# Designing a helical minibinder against a VapC ribonuclease

A tyrosine on a target helix sits at the heart of this site, surrounded by nonpolar side chains and bordered by charged ones. The target is a VapC toxin family PIN domain ribonuclease from a Spirochaetota bacterium, and the binder is an 83-residue minibinder that meets it with two helices. All structures and binding effects described here are computed, not measured.

Target sequence: MNLKYLLDTNILFEPLKATPSSSVMGQIRKKEGECGICSPVWHEILFGMQRLPSSNRKDIVRDYIERVIEPSMQILPYDNHTANIHACLRAESESIGRPLPFVGSQIAAIALVNDLILVTRNTKDFSIFKDLEVENWFLE

Starting binder: HHLTRRERRRRRRAERQMEILNAEIAHFRWLRGQARKEKAAAEAAGGDGADERWARRLEALIEVISRYIADAERQIREIKAQM

Co-folded model of the target and the binder:
């Protein structure tokens, strides 16, 4: 696979929004086949769904994850190589008094290890990672 | 044959529940329509691999939305049967 982009949770659920961003939907279409997600994001999606109270909303979210997201996305693991990079990133951030949020730094490490562009709405949260390319598809 | 206060409250709750379900159905019918238009456009573009994958993803989304609409319609029928 020719994977280039690592998507966060917000991008994945845009198709279900009441008024989907045309910018985000256009990028998803253009980059179809070049996008993946990581296992921490997969966990976040499943946890978010599992914690919903029993409802029509929960049922559509479960179906969307199982029938739309999972079949269309490569899921990248948090593995040994990721852990090595992640440990370095955390130690560096702690040494300058800015400890990293654990889940966000896992995502950053996976993107770095796999040489992927991280796609997120929260680009400022990842600005500390100097070698990480980050894009916000909600912008134009 | 007059409705009691309890029966009027139950009827009003059922009506509100149906209003919510109907609004959700309308929203998802609109969203499904948009997905169908986009799928048709991708198929008409003469399909490289990206267009084919996009069309398949839209078909899956359409199926998910359709199942939700069908279930919401079933719930409305059940509420009406209890009124």
């Amino acid at each position: 696979m020719n994977l280039k982009y690592l998507l966060d949770t917000n991008i994945l659920f845009e198709p279900l929004k009441a008024t989907p961003s045309s910018s985000v939907m256009g990028q998803i279409r253009k980059k179809e086949g070049e996008c993946g997600i990581c296992s921490p994001v997969w966990h976040e999606i499943l946890f978010g769904m599992q914690r919903l109270p029993s409802s029509n909303r929960k049922d559509i979210v479960r179906d969307y994850i199982e029938r739309v997201i999972e079949p269309s996305m490569q899921i990248l693991p948090y593995d040994n190589h990721t852990a090595n990079i992640h440990a370095c990133l955390r130690a560096e951030s702690e040494s300058i008094g800015r400890p990293l949020p654990f889940v966000g730094s896992q995502i950053a490490a996976i993107a770095l290890v796999n040489d992927l562009i991280l796609v997120t709405r929260n680009t400022k949260d990842f600005s500390i990672f100097k070698d990480l390319e980050v894009e916000n598809w909600f912008l134009e | 044959h007059h409705l009691t206060r309890r029966e009027r409250r139950r009827r009003r709750r059922a009506e509100r529940q149906m209003e919510i379900l109907n609004a959700e159905i309308a929203h998802f019918r609109w969203l499904r329509g948009q997905a169908r238009k986009e799928k048709a456009a991708a198929e008409a573009a003469g399909g490289d691999g990206a267009d084919e994958r996009w069309a398949r993803r839209l078909e899956a989304l359409i199926e998910v939305i359709s199942r939700y609409i069908a279930d919401a319609e079933r719930q409305i029928r059940e509420i009406k049967a209890q009124m």

Every change is made in the binder, and each trial is compared with the current lead, initially the starting design.

## Trial 1: Glu38Ile and Asp51Asn

With Glu38Ile and Asp51Asn, predicted binding is weaker. These acids, one on each binder helix, both form salt bridges with target Arg29 in the lead. The variant has no reliable pose, but removing both negative charges plausibly leaves that arginine without a partner.

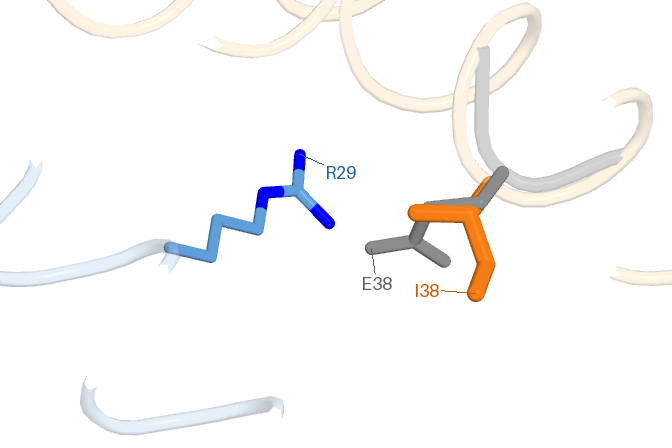
Glu38Ile laid onto the earlier design's pose near target Arg29, with the old side chain gray, the new one orange and the target blue. Throughout, dashed lines are the polar contacts of just the one model drawn; the discussion ignores those that don't recur across predictions.

## Trial 2: Glu24Met and Arg57His

Glu24Met with Arg57His ranks lower. Binder Glu24 only grazes target Asn56, whereas binder Arg57, on the second helix, forms a salt bridge with target Glu32. No dependable pose emerges; histidine, shorter and mostly neutral, is probably a poor substitute in that bridge.

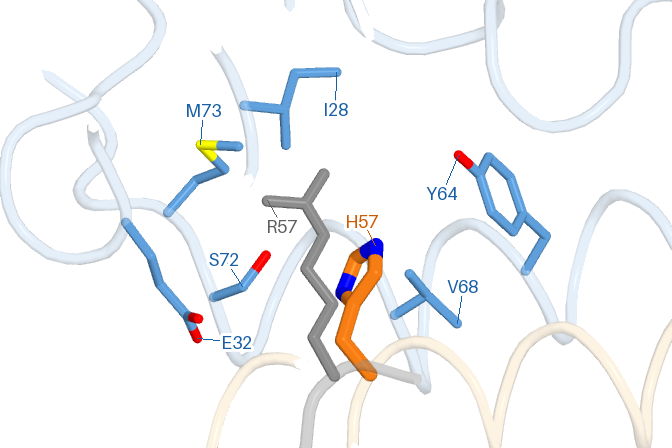
Arg57His with target Ile28, Glu32 and Tyr64.

## Trial 3: Phe28Ile and Trp30Tyr

Phe28Ile and Trp30Tyr give a poorer predicted binder. On the lead's first helix, Phe28 rests against target Ile60 and Trp30 brushes target Ala18. Smaller side chains may cover these nonpolar spots less well, though the variant cannot be placed with confidence.

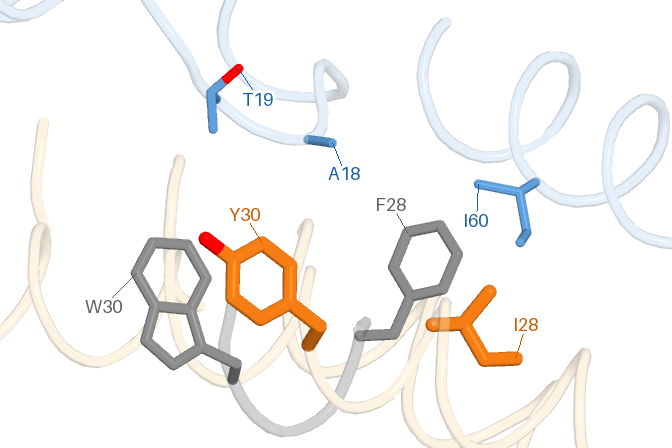
Phe28Ile and Trp30Tyr with target Ala18, Thr19 and Ile60.

## Trial 4: Leu61Phe and Ala72Thr

Leu61Phe with Ala72Thr ranks far higher and becomes the current lead. Both lie on the second helix. Leu61 packs only against target Tyr64, while the larger phenylalanine also reaches target Pro15 and Leu16. Ala72 has no steady contact, but threonine hydrogen-bonds to target Asn56.

Fuller nonpolar packing and a new polar link may both contribute, apparently outweighing the loss of binder Arg53's contacts with target Glu32.

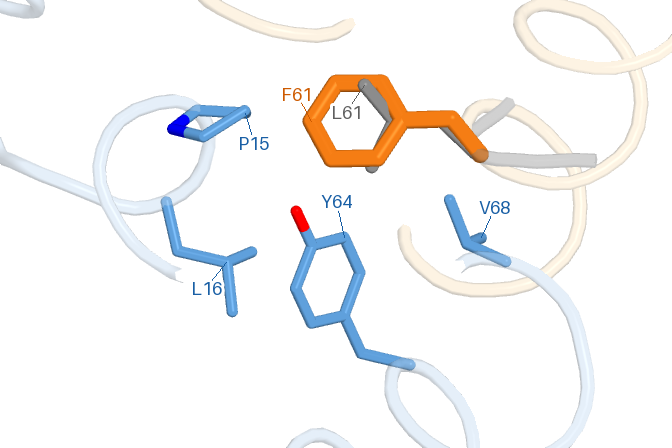
Leu61Phe with target Pro15, Leu16, Tyr64 and Val68.

## Trial 5: Phe28Leu and Glu38Arg

Phe28Leu with Glu38Arg is predicted to be very damaging. The first change removes the ring lying on target Ile60, and the second replaces the acid paired with target Arg29 by a positive charge. Repulsion and poorer packing are both plausible, with no trustworthy pose to confirm either.

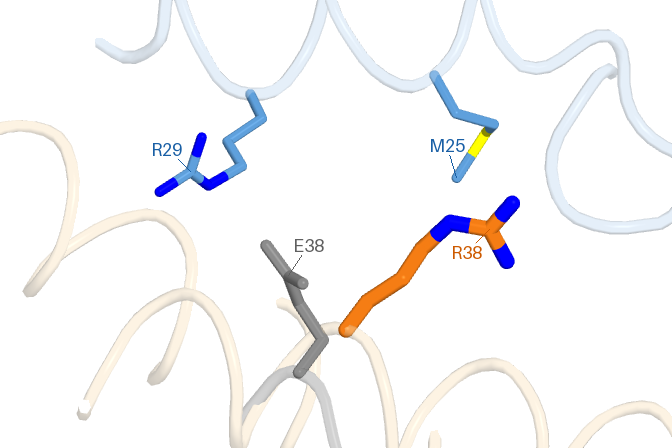
Glu38Arg with target Met25 and Arg29.

## Trial 6: Ala45Leu and Arg57Tyr

Predicted binding is much weaker with Ala45Leu and Arg57Tyr. Binder position 45 makes no steady contact before or after. Binder Arg57 bridges to target Glu32 and leans on target Ser72; tyrosine gives up both and packs against target Val68. Binder Thr72 also loses its hydrogen bond to target Asn56. The new packing seems poor compensation for these polar links.

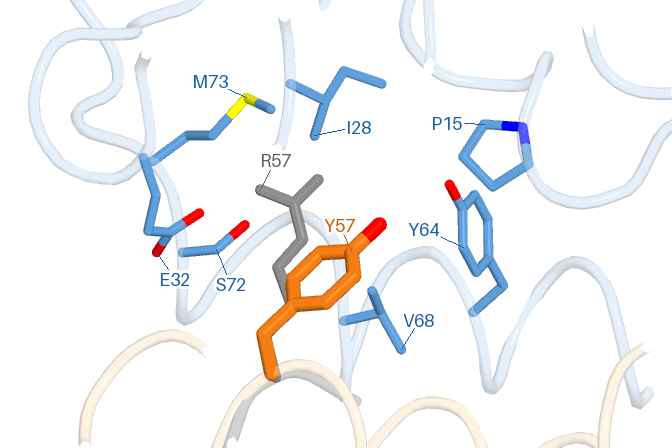
Arg57Tyr with target Glu32, Val68 and Ser72.

## Trial 7: His27Trp and Leu31Trp

His27Trp and Leu31Trp rank far lower. In the lead's first helix, His27 lies against target Ala18, and Leu31 against target Leu16 and Pro20. Two tryptophans may be too bulky for this loop region, although the pose is too uncertain to show a clash.

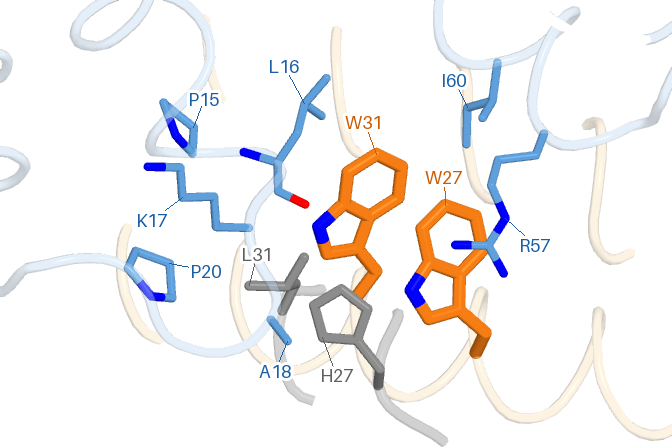
His27Trp and Leu31Trp with target Leu16, Ala18 and Pro20.

## Trial 8: His27Phe and Phe61Met

His27Phe with Phe61Met makes a much poorer predicted binder, with no reliable pose. Binder position 27 loses its hydrogen-bonding capacity beside target Ala18. At binder position 61, a flexible chain replaces the ring spanning target Pro15, Leu16 and Tyr64. Either could loosen the fit.

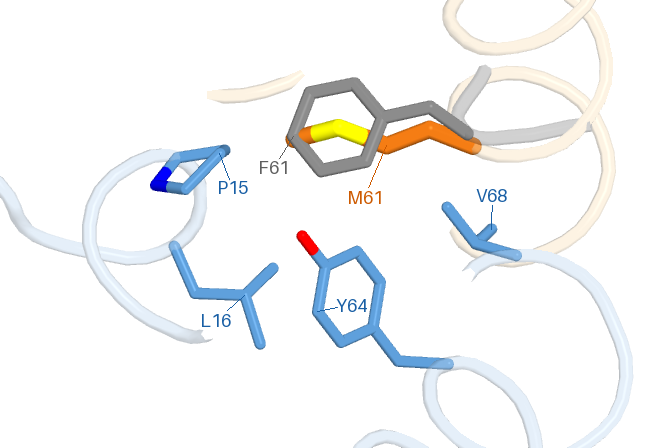
Phe61Met with target Pro15, Leu16, Tyr64 and Val68.

## Trial 9: Arg10Glu and Glu24Asp

Arg10Glu with Glu24Asp is predicted to be advantageous, and both changes enter the current lead. On the first helix, position 10 has no steady target contact, and position 24 only skims target Arg57 with either acid. Binder Arg67 also comes close to target Arg67, normally an unfavorable pairing. The contacts do not explain the gain.

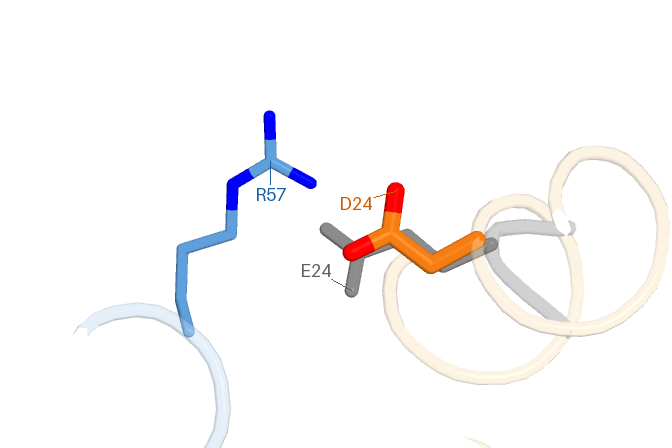
Glu24Asp with target Arg57.

## Trial 10: Arg57Tyr and Val64Ala

Arg57Tyr with Val64Ala ranks far lower, and its pose is unresolved. The binder again loses the charge that pairs with target Glu32. Binder Val64, on the second helix, nestles among target Ile60, Asp63, Tyr64 and Arg67, where alanine would probably leave a gap.

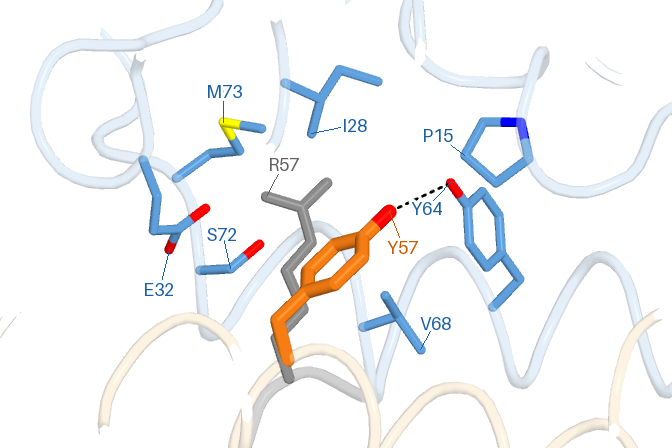
Arg57Tyr with target Glu32, Tyr64 and Ser72.

## Trial 11: Ala60Ser and Val64Ala

With Ala60Ser and Val64Ala, predicted binding is far weaker. In the lead, binder Ala60 lightly touches target Arg67 and Val68, one turn from the well-packed binder Val64. Adding polarity while removing bulk may spoil this patch, but no confident placement is available to check.

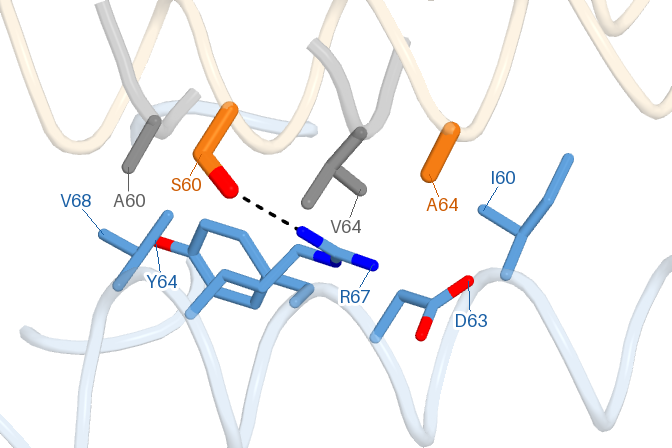
Ala60Ser and Val64Ala with target Ile60, Tyr64, Arg67 and Val68.

## Trial 12: Ala50Pro and Ala60Ser

Ala50Pro with Ala60Ser is predicted to be strongly damaging. Binder position 50 still has no steady contact, and Ser60 grazes target Arg67 and Val68 just as alanine does. Elsewhere, binder Arg57 loses its packing on target Ser72, and binder Phe61 no longer rests on target Val68. Proline or serine may disturb the second helix, since both favor helices less than alanine does.

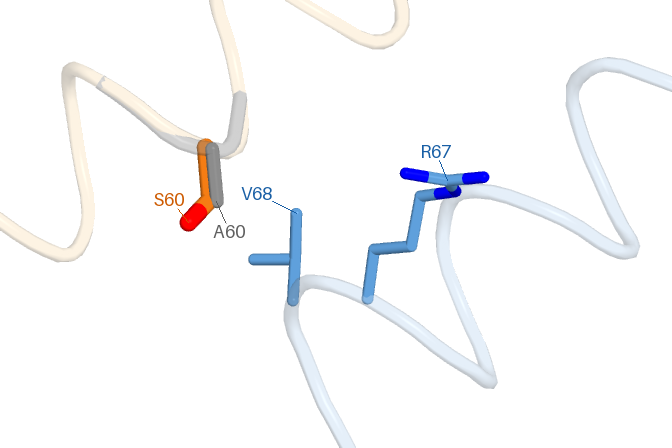
Ala60Ser with target Arg67 and Val68.

## Trial 13: Glu38Asp and Ile65Thr

Glu38Asp and Ile65Thr are predicted to be tolerated, ranking about level with the current lead, which is retained. The shorter acid loses the salt bridge and packing with target Arg29, while binder position 65 brushes target Ile60 either way. Binder Arg57 gains a hydrogen bond to target Ser72, and binder Phe61 loses contact with target Val68.

The direct bridge to target Arg29 thus appears dispensable here, although a nearby negative charge may still help.

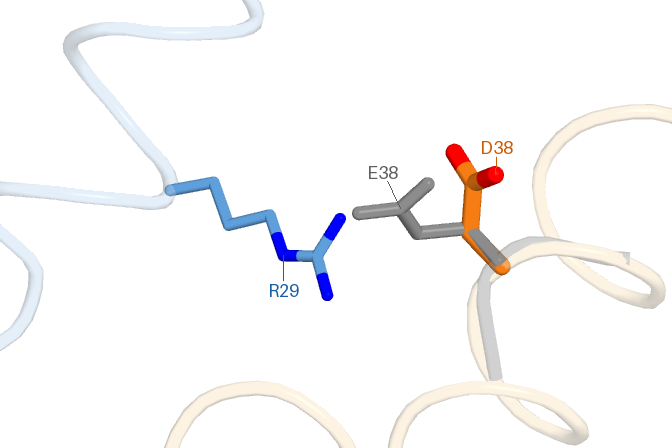
Glu38Asp with target Arg29.

## Trial 14: His27Glu and Trp30Tyr

His27Glu with Trp30Tyr is a far poorer predicted binder. In the current lead, His27 packs on target Ala18 and hydrogen-bonds to the backbone of target Leu16, Lys17 and Ala18; binder Trp30 only skims target Ala18 and Pro20. The variant lacks a credible pose, but glutamate probably cannot reproduce histidine's combination of a flat ring and hydrogen bonding.

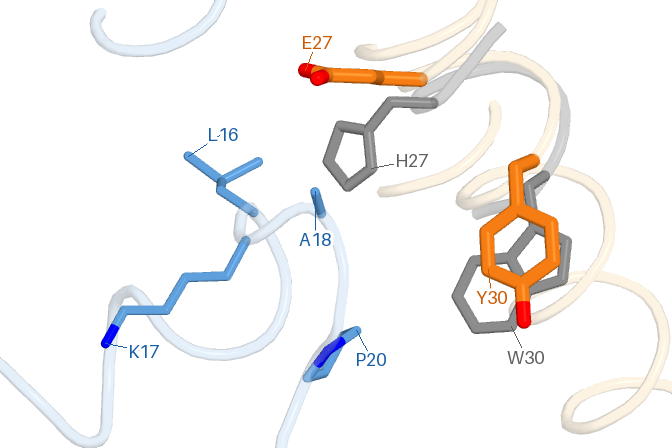
His27Glu and Trp30Tyr with target Leu16, Lys17, Ala18 and Pro20.

## Trial 15: Phe28Val and Arg57Glu

Predicted binding is much weaker for Phe28Val with Arg57Glu. Valine offers less surface to target Ile60, and the charge reversal would set an acid opposite target Glu32. Either could be responsible, and the variant's placement is uncertain.

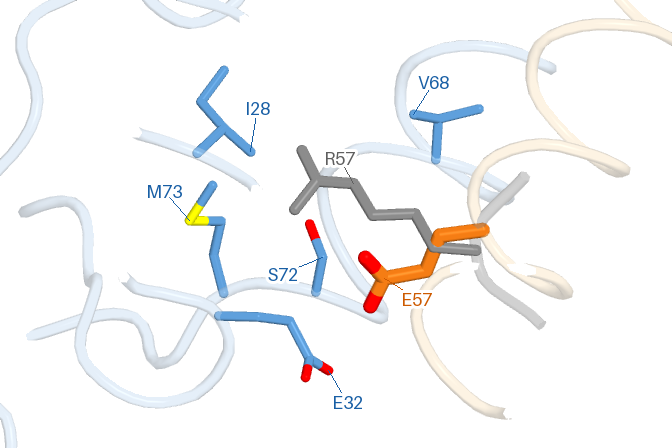
Arg57Glu with target Ile28, Glu32 and Ser72.

## Trial 16: Arg57Gln and Asp71Thr

Arg57Gln with Asp71Thr ranks lower. Glutamine keeps the packing on target Ser72 and packs against target Glu32, but a hydrogen bond replaces the salt bridge. Binder Asp71 has a backbone hydrogen bond with target Asn56, which Thr71 merely grazes.

Binder Arg53 now bridges to target Glu32, and binder Arg67 packs against target Arg67. These additions apparently do not make up for the losses.

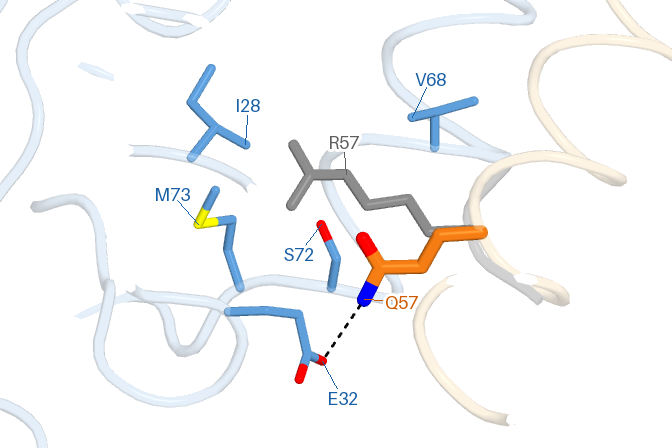
Arg57Gln with target Glu32, Val68 and Ser72.

## Trial 17: Glu38Ala and Thr72Ile

Glu38Ala and Thr72Ile are predicted to be severely damaging. They remove the acid facing target Arg29 and the hydroxyl available to target Asn56. No dependable pose results, perhaps because polar attractions disappear at both ends of the interface.

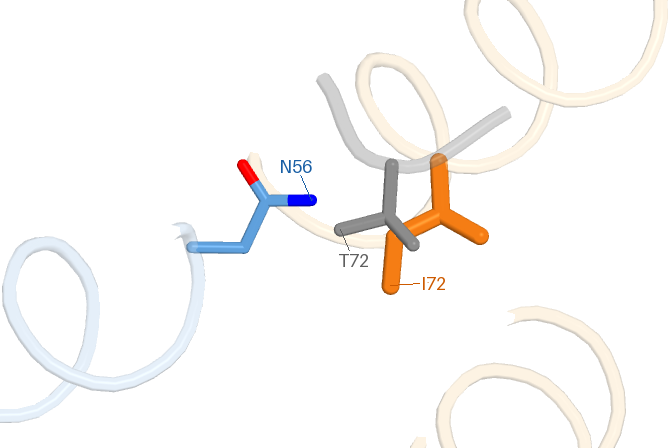
Thr72Ile with target Asn56.

## Trial 18: Arg57Leu and Ala60Asp

Arg57Leu with Ala60Asp ranks far lower, without a convincing pose. Leucine cannot form the bridge to target Glu32. Aspartate might pair with target Arg67, but it also brings charge beside nonpolar target Val68 and is a weak helix former.

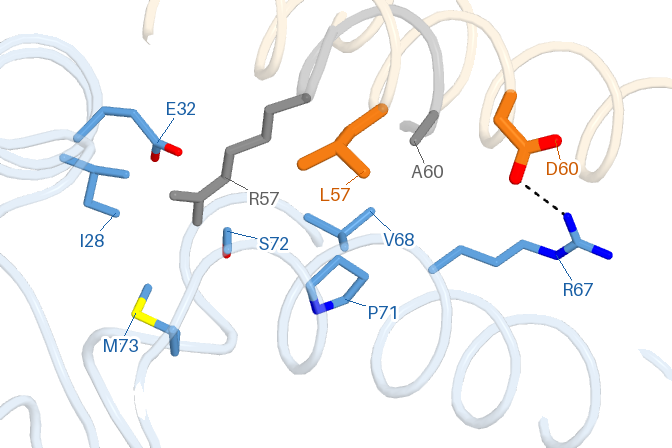
Arg57Leu and Ala60Asp with target Glu32, Arg67, Val68 and Ser72.

## What this target wants from a binder

The best design is the lead from trial 9, carrying Arg10Glu, Glu24Asp, Leu61Phe and Ala72Thr. It ranks far higher than the start, and its interface is predicted with confidence.

Final binder: HHLTRRERRERRRAERQMEILNADIAHFRWLRGQARKEKAAAEAAGGDGADERWARRLEAFIEVISRYIADTERQIREIKAQM

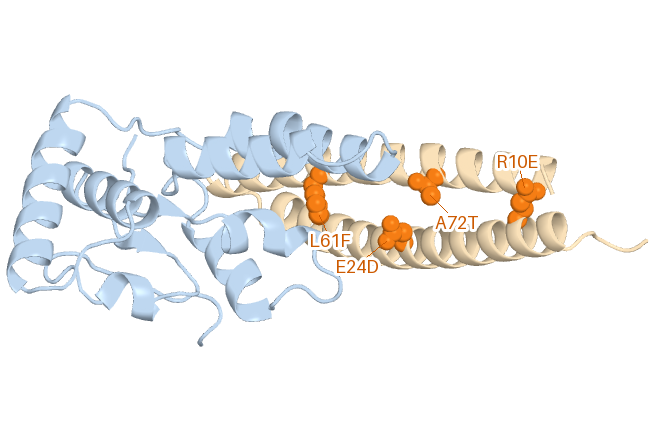
The final complex, with the target pale blue, the binder pale orange and the side chains that differ from the start as orange spheres.

Changes were always tested in pairs, so preferences at single positions are inferences. The predictions favor a nonpolar center: binder Phe61 against target Pro15, Leu16, Tyr64 and Val68, binder Val64 and Phe28 on target Ile60, and a medium-sized Leu31 on target Leu16 and Pro20. Binder Trp54 and Tyr68 add aromatic packing but were never varied.

Around this center, the predictions favor histidine at binder position 27 for the target's loop backbone, arginine at 57 for target Glu32, and an acid at 38 near target Arg29. Binder Asp71, Thr72 and Gln75 supply hydrogen bonds to target Asn56.

The predictions disfavor replacing binder His27 or Arg57, shrinking Phe28, Phe61 or Val64, and putting tryptophan at 31. They also argue against losing the negative charge at binder position 38 or the hydroxyl at 72, and against proline at 50 or polar side chains at 60.